The target is a DUF3887 domain-containing protein from Myroides.

Target sequence: MKKNIYLLILILLGSIQGFSQDMTKMSDEEIIKKSKEIAFNYINTDSFFNNSRVDNDMIVKTKVFLIKKEDEILKGNSNYKEGDKLIYIAYYRIDITQIPQAVIYIRLKDSKLVSKMRGTDGMGLDL

Starting antibody Fv, with heavy chain (HC) and light chain (LC) each numbered sequentially: VH: EVQLVQSGAEVKKPGASVKVSCKASGYSFRGYPHHWVRQAPGQGLEWIGGIFPLLDITKYRRKFQGRVTMTADTSTSTVYMELSSLRSEDTAVYYCTRLGVLRGSFVFDYWGQGTLVTVSS VL: DVQVTQSPSSLSASVGDRVTITCRSSQSLLYNKENIQLSWYLHKPGKAPQLLIYGASNRASGVPDRFSGSGSGTDFTLTISSLQPEDFATYYCLQLLQYPNTFGQGTKVEIK

All structures and effects here are computed rather than measured, and each outcome reflects how a predicted interface is rated.

## Mutant 1: HC 30

R to Q at HC position 30 ranks lower than the starting design, which remains the current lead. This CDR-H1 arginine forms a salt bridge with target D71, despite lying near the like charge of K68. Glutamine cannot be placed reliably, so the missing charge pair is only a possible explanation.

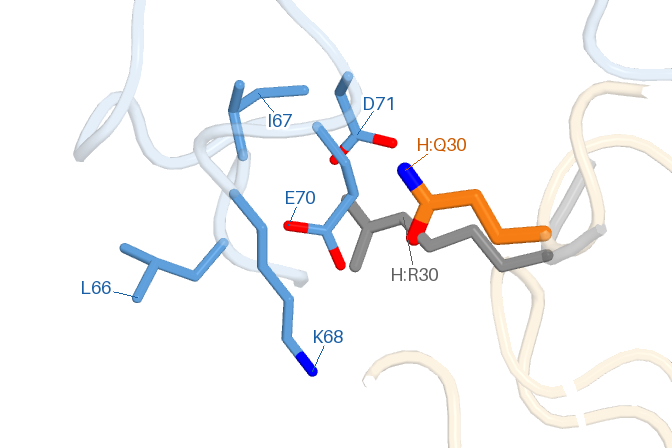
R to Q at HC position 30, overlaid on the earlier pose, with the old side chain gray, the new one orange and target residues including K68 and D71 blue. Here and below, any dashes link polar atoms that lie close in one sampled model; the discussion ignores those that don't recur across predictions.

## Mutant 2: HC 52 and LC 101

Combining F to Y at HC position 52 with N to R at LC position 101 is expected to hurt. The phenylalanine only grazes target M123, whereas tyrosine hydrogen bonds to its backbone and packs against L125 and L127. LC 101 trades its hydrogen bond to target Q98 for one to the L127 backbone, and bonds to target D126 and K68 disappear elsewhere. These losses may outweigh the gains, but neither substitution can be singled out.

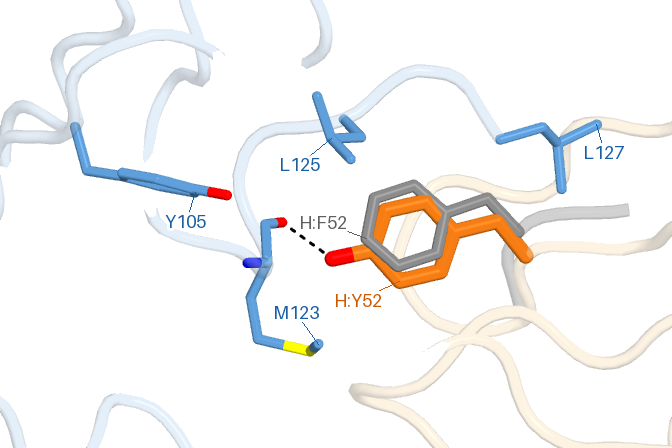
F to Y at HC position 52, with target Y105, M123, L125 and L127.

## Mutant 3: LC 99 and 101

Y to F at LC position 99, together with N to T at LC position 101, ranks about level with the current lead and is not kept. LC 99, in CDR-L3, shifts from target Q98 to T97, while threonine preserves the hydrogen bond to Q98. Contacts appear to be redistributed with little net effect.

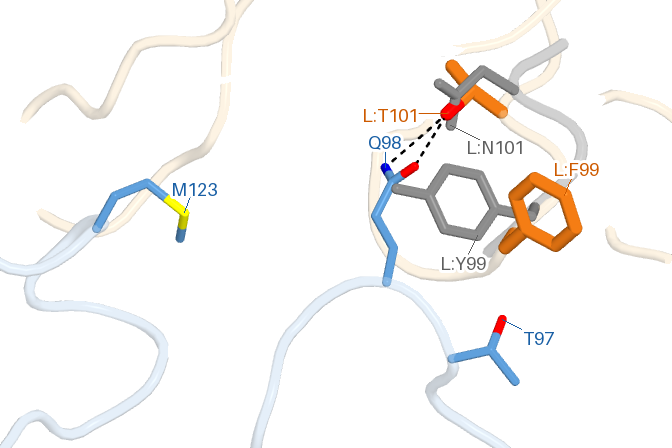
Y to F at LC position 99 and N to T at LC position 101, with target T97, Q98 and M123.

## Mutant 4: LC 99

Y to Q at LC position 99 leaves the ranking essentially unchanged and is set aside. Glutamine rests against target Q98 as tyrosine does, and adds a hydrogen bond. The ring seems dispensable, and the new bond may only repay the cost of removing water from polar groups.

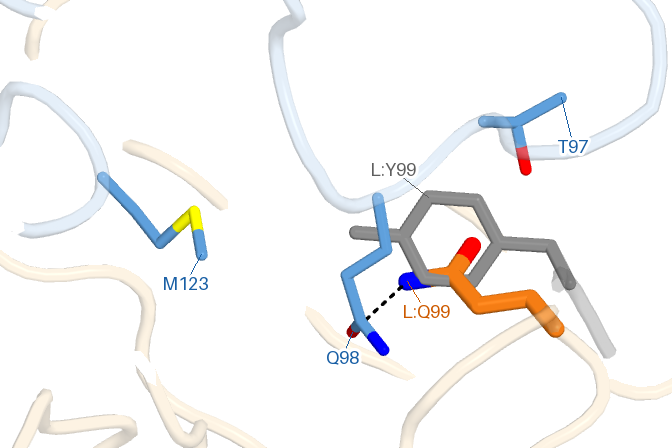
Y to Q at LC position 99, with target T97, Q98 and M123.

## Mutant 5: HC 31

With G to F at HC position 31, the modelled interface improves greatly, and this mutant becomes the current lead. Glycine makes only marginal contact with target M123, G124 and L125, whereas phenylalanine packs against F65, G124 and L125. The ring probably covers a hydrophobic patch that glycine leaves open. Elsewhere, HC Y32 moves from target D126 to M123, and LC N32 gains a hydrogen bond to target Q101.

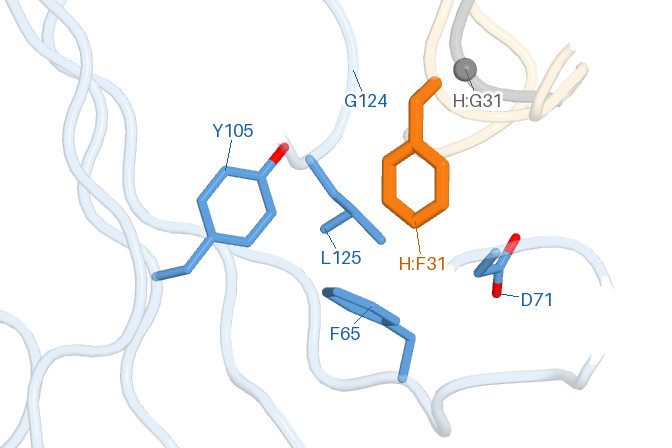
G to F at HC position 31, with target F65, Y105, G124 and L125.

## Mutant 6: LC 32

N to S at LC position 32 ranks far worse than the current lead. The CDR-L1 asparagine hydrogen bonds to target R93 and Q101, while serine holds no consistent contact. Its shorter side chain likely cannot reach the partners that the amide bridges.

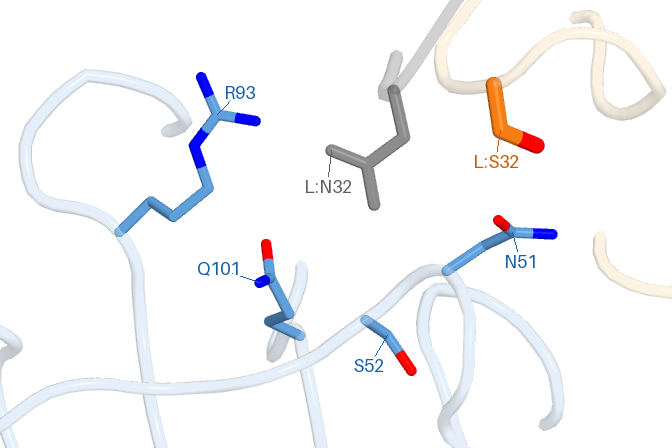
N to S at LC position 32, with target N51, S52, R93 and Q101.

## Mutant 7: HC 104

G to L at HC position 104 is predicted to impair binding severely. This CDR-H3 glycine forms a backbone hydrogen bond with target T120. Leucine retains a bond to T120 and adds packing against R118 and D121, but LC Y31 loses target T120 and LC N32 loses target R93. The added bulk, or the loss of glycine's backbone freedom, may disturb these LC contacts.

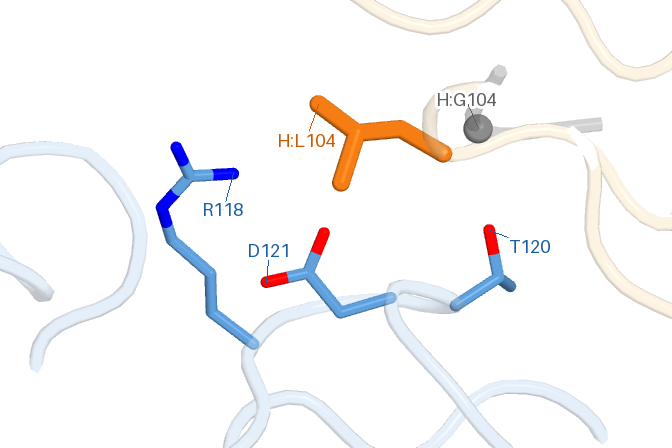
G to L at HC position 104, with target R118, T120 and D121.

## Mutant 8: HC 101

The modelled interface deteriorates with V to I at HC position 101. Both side chains lie against target T120, G122 and M123, so the contacts do not explain the difference. There may be little room for an extra carbon.

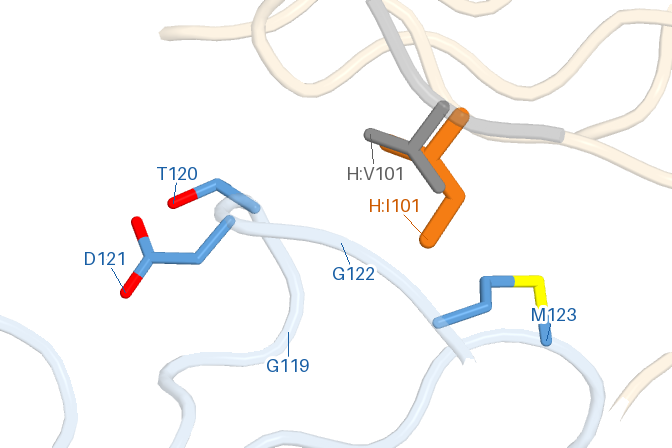
V to I at HC position 101, with target T120, G122 and M123.

## Mutant 9: LC 31 and 32

Y to F at LC position 31, paired with N to D at LC position 32, ranks far lower. Without its hydroxyl, LC 31 still packs against target I96 and I99 but loses the hydrogen bond to Q101 and contact with R93 and T120. Aspartate gives up the asparagine's bonds to target R93 and Q101 and merely brushes N51 and S52. Loss of this polar network is the likely cause, though each substitution's share is unknown.

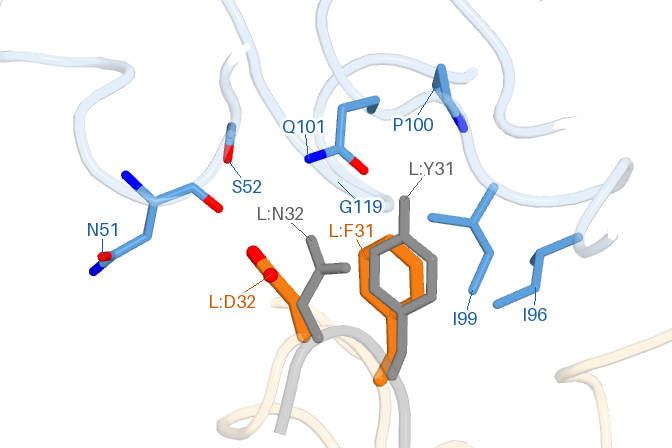
Y to F at LC position 31 and N to D at LC position 32, with target N51, S52, I96, I99 and Q101.

## Mutant 10: HC 99 and 106

L to V at HC position 99 plus F to Y at HC position 106 ranks better, and both pass into the current lead. Valine keeps the leucine's contact with target M123. Tyrosine preserves ring packing against target Q98, I99 and M123, and also reaches G119, hydrogen bonding to its backbone. That bond is a plausible source of the gain, but the two substitutions are not tested separately.

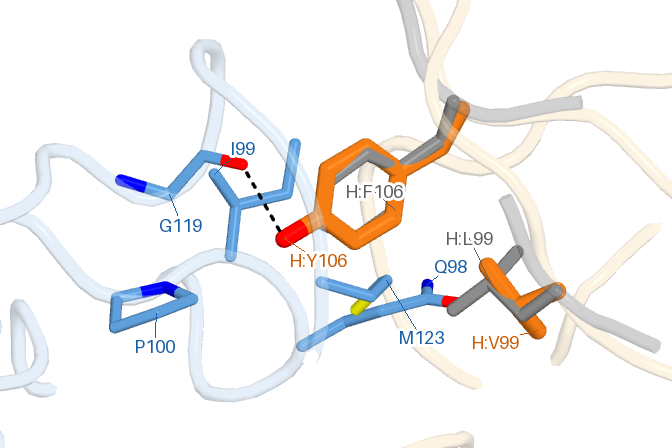
F to Y at HC position 106 and L to V at HC position 99, with target Q98, I99, G119 and M123.

## Mutant 11: HC 106

Y to V at HC position 106 is expected to hurt, so tyrosine stays. Valine still touches target I99 and M123 but loses Q98 and G119, including the hydrogen bond. The site appears to need a longer reach, although ring and hydroxyl are removed together here.

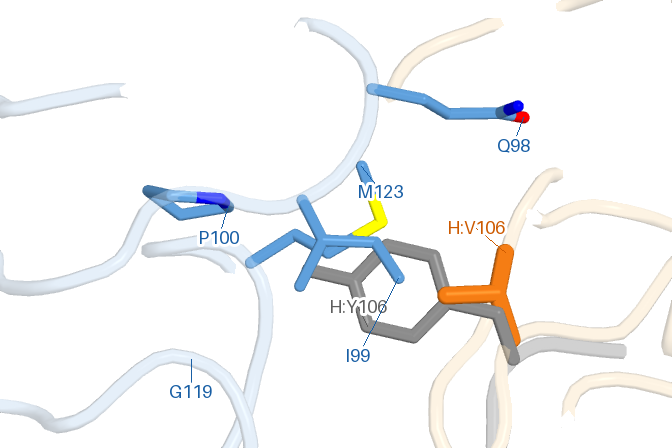
Y to V at HC position 106, with target Q98, I99, G119 and M123.

## Mutant 12: HC 99 and LC 32

With V to E at HC position 99 and N to S at LC position 32, the modelled interface deteriorates sharply. Glutamate exchanges nonpolar contact with target M123 for a hydrogen bond to Q98, and HC Y32 and HC V101 also leave that methionine. Serine again forfeits the bonds to target R93 and Q101. Since serine alone is very costly in mutant 6, the effect of glutamate remains uncertain.

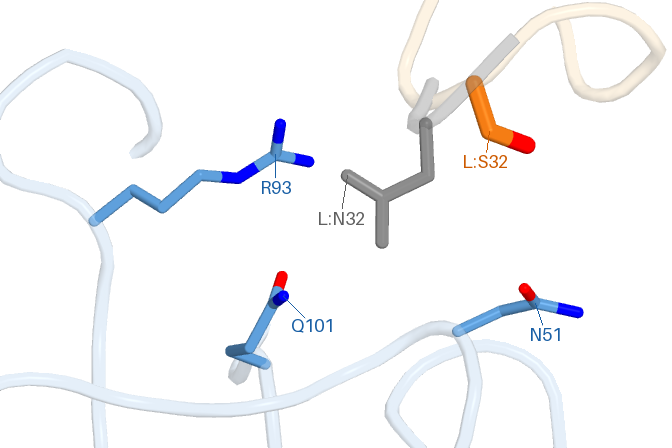
N to S at LC position 32, with target N51, R93 and Q101.

## Mutant 13: LC 101

N to L at LC position 101 makes no appreciable difference to the ranking, and asparagine is retained. Leucine loses the hydrogen bond to target Q98 and scarcely contacts it. That bond may contribute little, or new packing between LC N35 and target T120 may compensate.

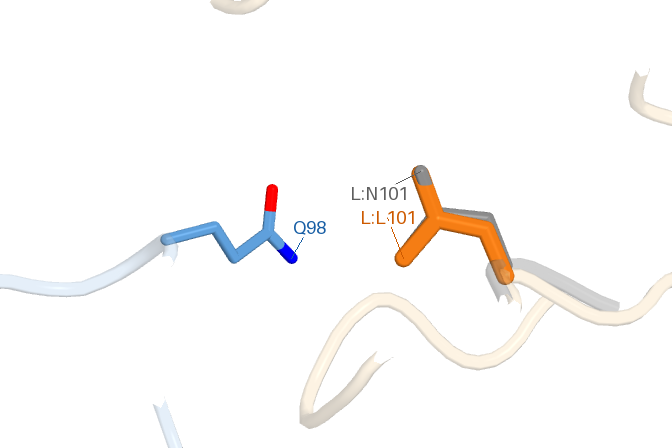
N to L at LC position 101, with target Q98.

## Mutant 14: HC 101

V to S at HC position 101 ranks on a par with the current lead and is not adopted. Of the valine's contacts with target T120, G122 and M123, serine keeps only G122, while HC Y32 gains target G124 and LC N35 gains target T120. Taken with mutant 8, this suggests that the position accepts a smaller side chain more readily than a larger one.

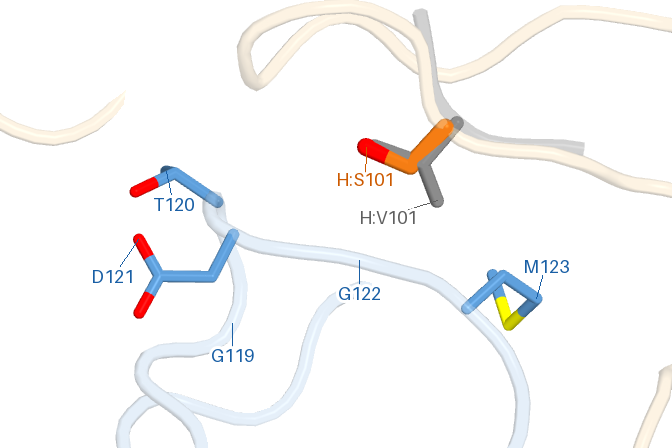
V to S at HC position 101, with target T120, G122 and M123.

## Mutant 15: LC 96

L to F at LC position 96 is predicted to impair binding. The leucine's backbone hydrogen bond to target Q98 gives way to a packing contact, and HC Y106 loses touch with the same glutamine. The larger ring may crowd this part of the interface.

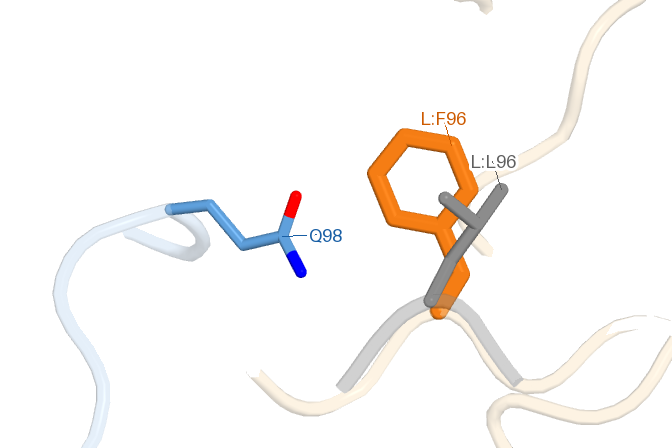
L to F at LC position 96, with target Q98.

## Mutant 16: HC 57

I to D at HC position 57 ranks higher and is carried forward. The CDR-H2 isoleucine simply rests against target K61, whereas aspartate keeps that contact and adds a salt bridge. Complementing the lysine's positive charge probably accounts for the gain.

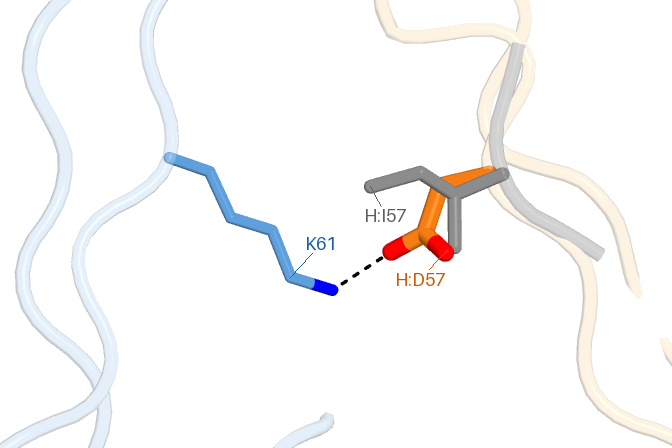
I to D at HC position 57, with target K61.

## Final design and target preferences

Mutant 16 is the best design overall and ranks far above the start, with a confidently predicted interface. Its substitutions all lie in the HC: G to F at position 31, I to D at position 57, L to V at position 99 and F to Y at position 106.

Final sequence: VH: EVQLVQSGAEVKKPGASVKVSCKASGYSFRFYPHHWVRQAPGQGLEWIGGIFPLLDDTKYRRKFQGRVTMTADTSTSTVYMELSSLRSEDTAVYYCTRVGVLRGSYVFDYWGQGTLVTVSS VL: DVQVTQSPSSLSASVGDRVTITCRSSQSLLYNKENIQLSWYLHKPGKAPQLLIYGASNRASGVPDRFSGSGSGTDFTLTISSLQPEDFATYYCLQLLQYPNTFGQGTKVEIK

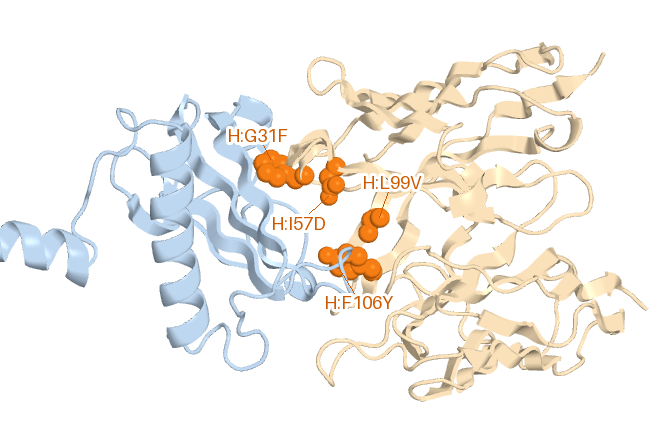
The final complex, with the target pale blue, the binder pale orange and side chains that differ from the start as orange spheres.

The predictions favor a binder that combines hydrophobic packing with well-placed polar groups. They prefer an aromatic ring at HC 31 against target F65 and L125, and tyrosine at HC 106, accompanied by valine at HC 99, around target I99, G119 and M123. On the LC, Y31 and N32 supply the hydroxyl and amide that engage the target's R93 and Q101 region. Complementary charges are also favored, with aspartate at HC 57 facing target K61 and, less certainly, arginine at HC 30 facing target D71.

LC 99 and LC 101 tolerate several replacements, and extra contacts alone do not ensure a higher rank. The predictions argue against replacing the asparagine at LC 32, shrinking HC 106, or adding bulk at HC 101, LC 96 and especially HC G104.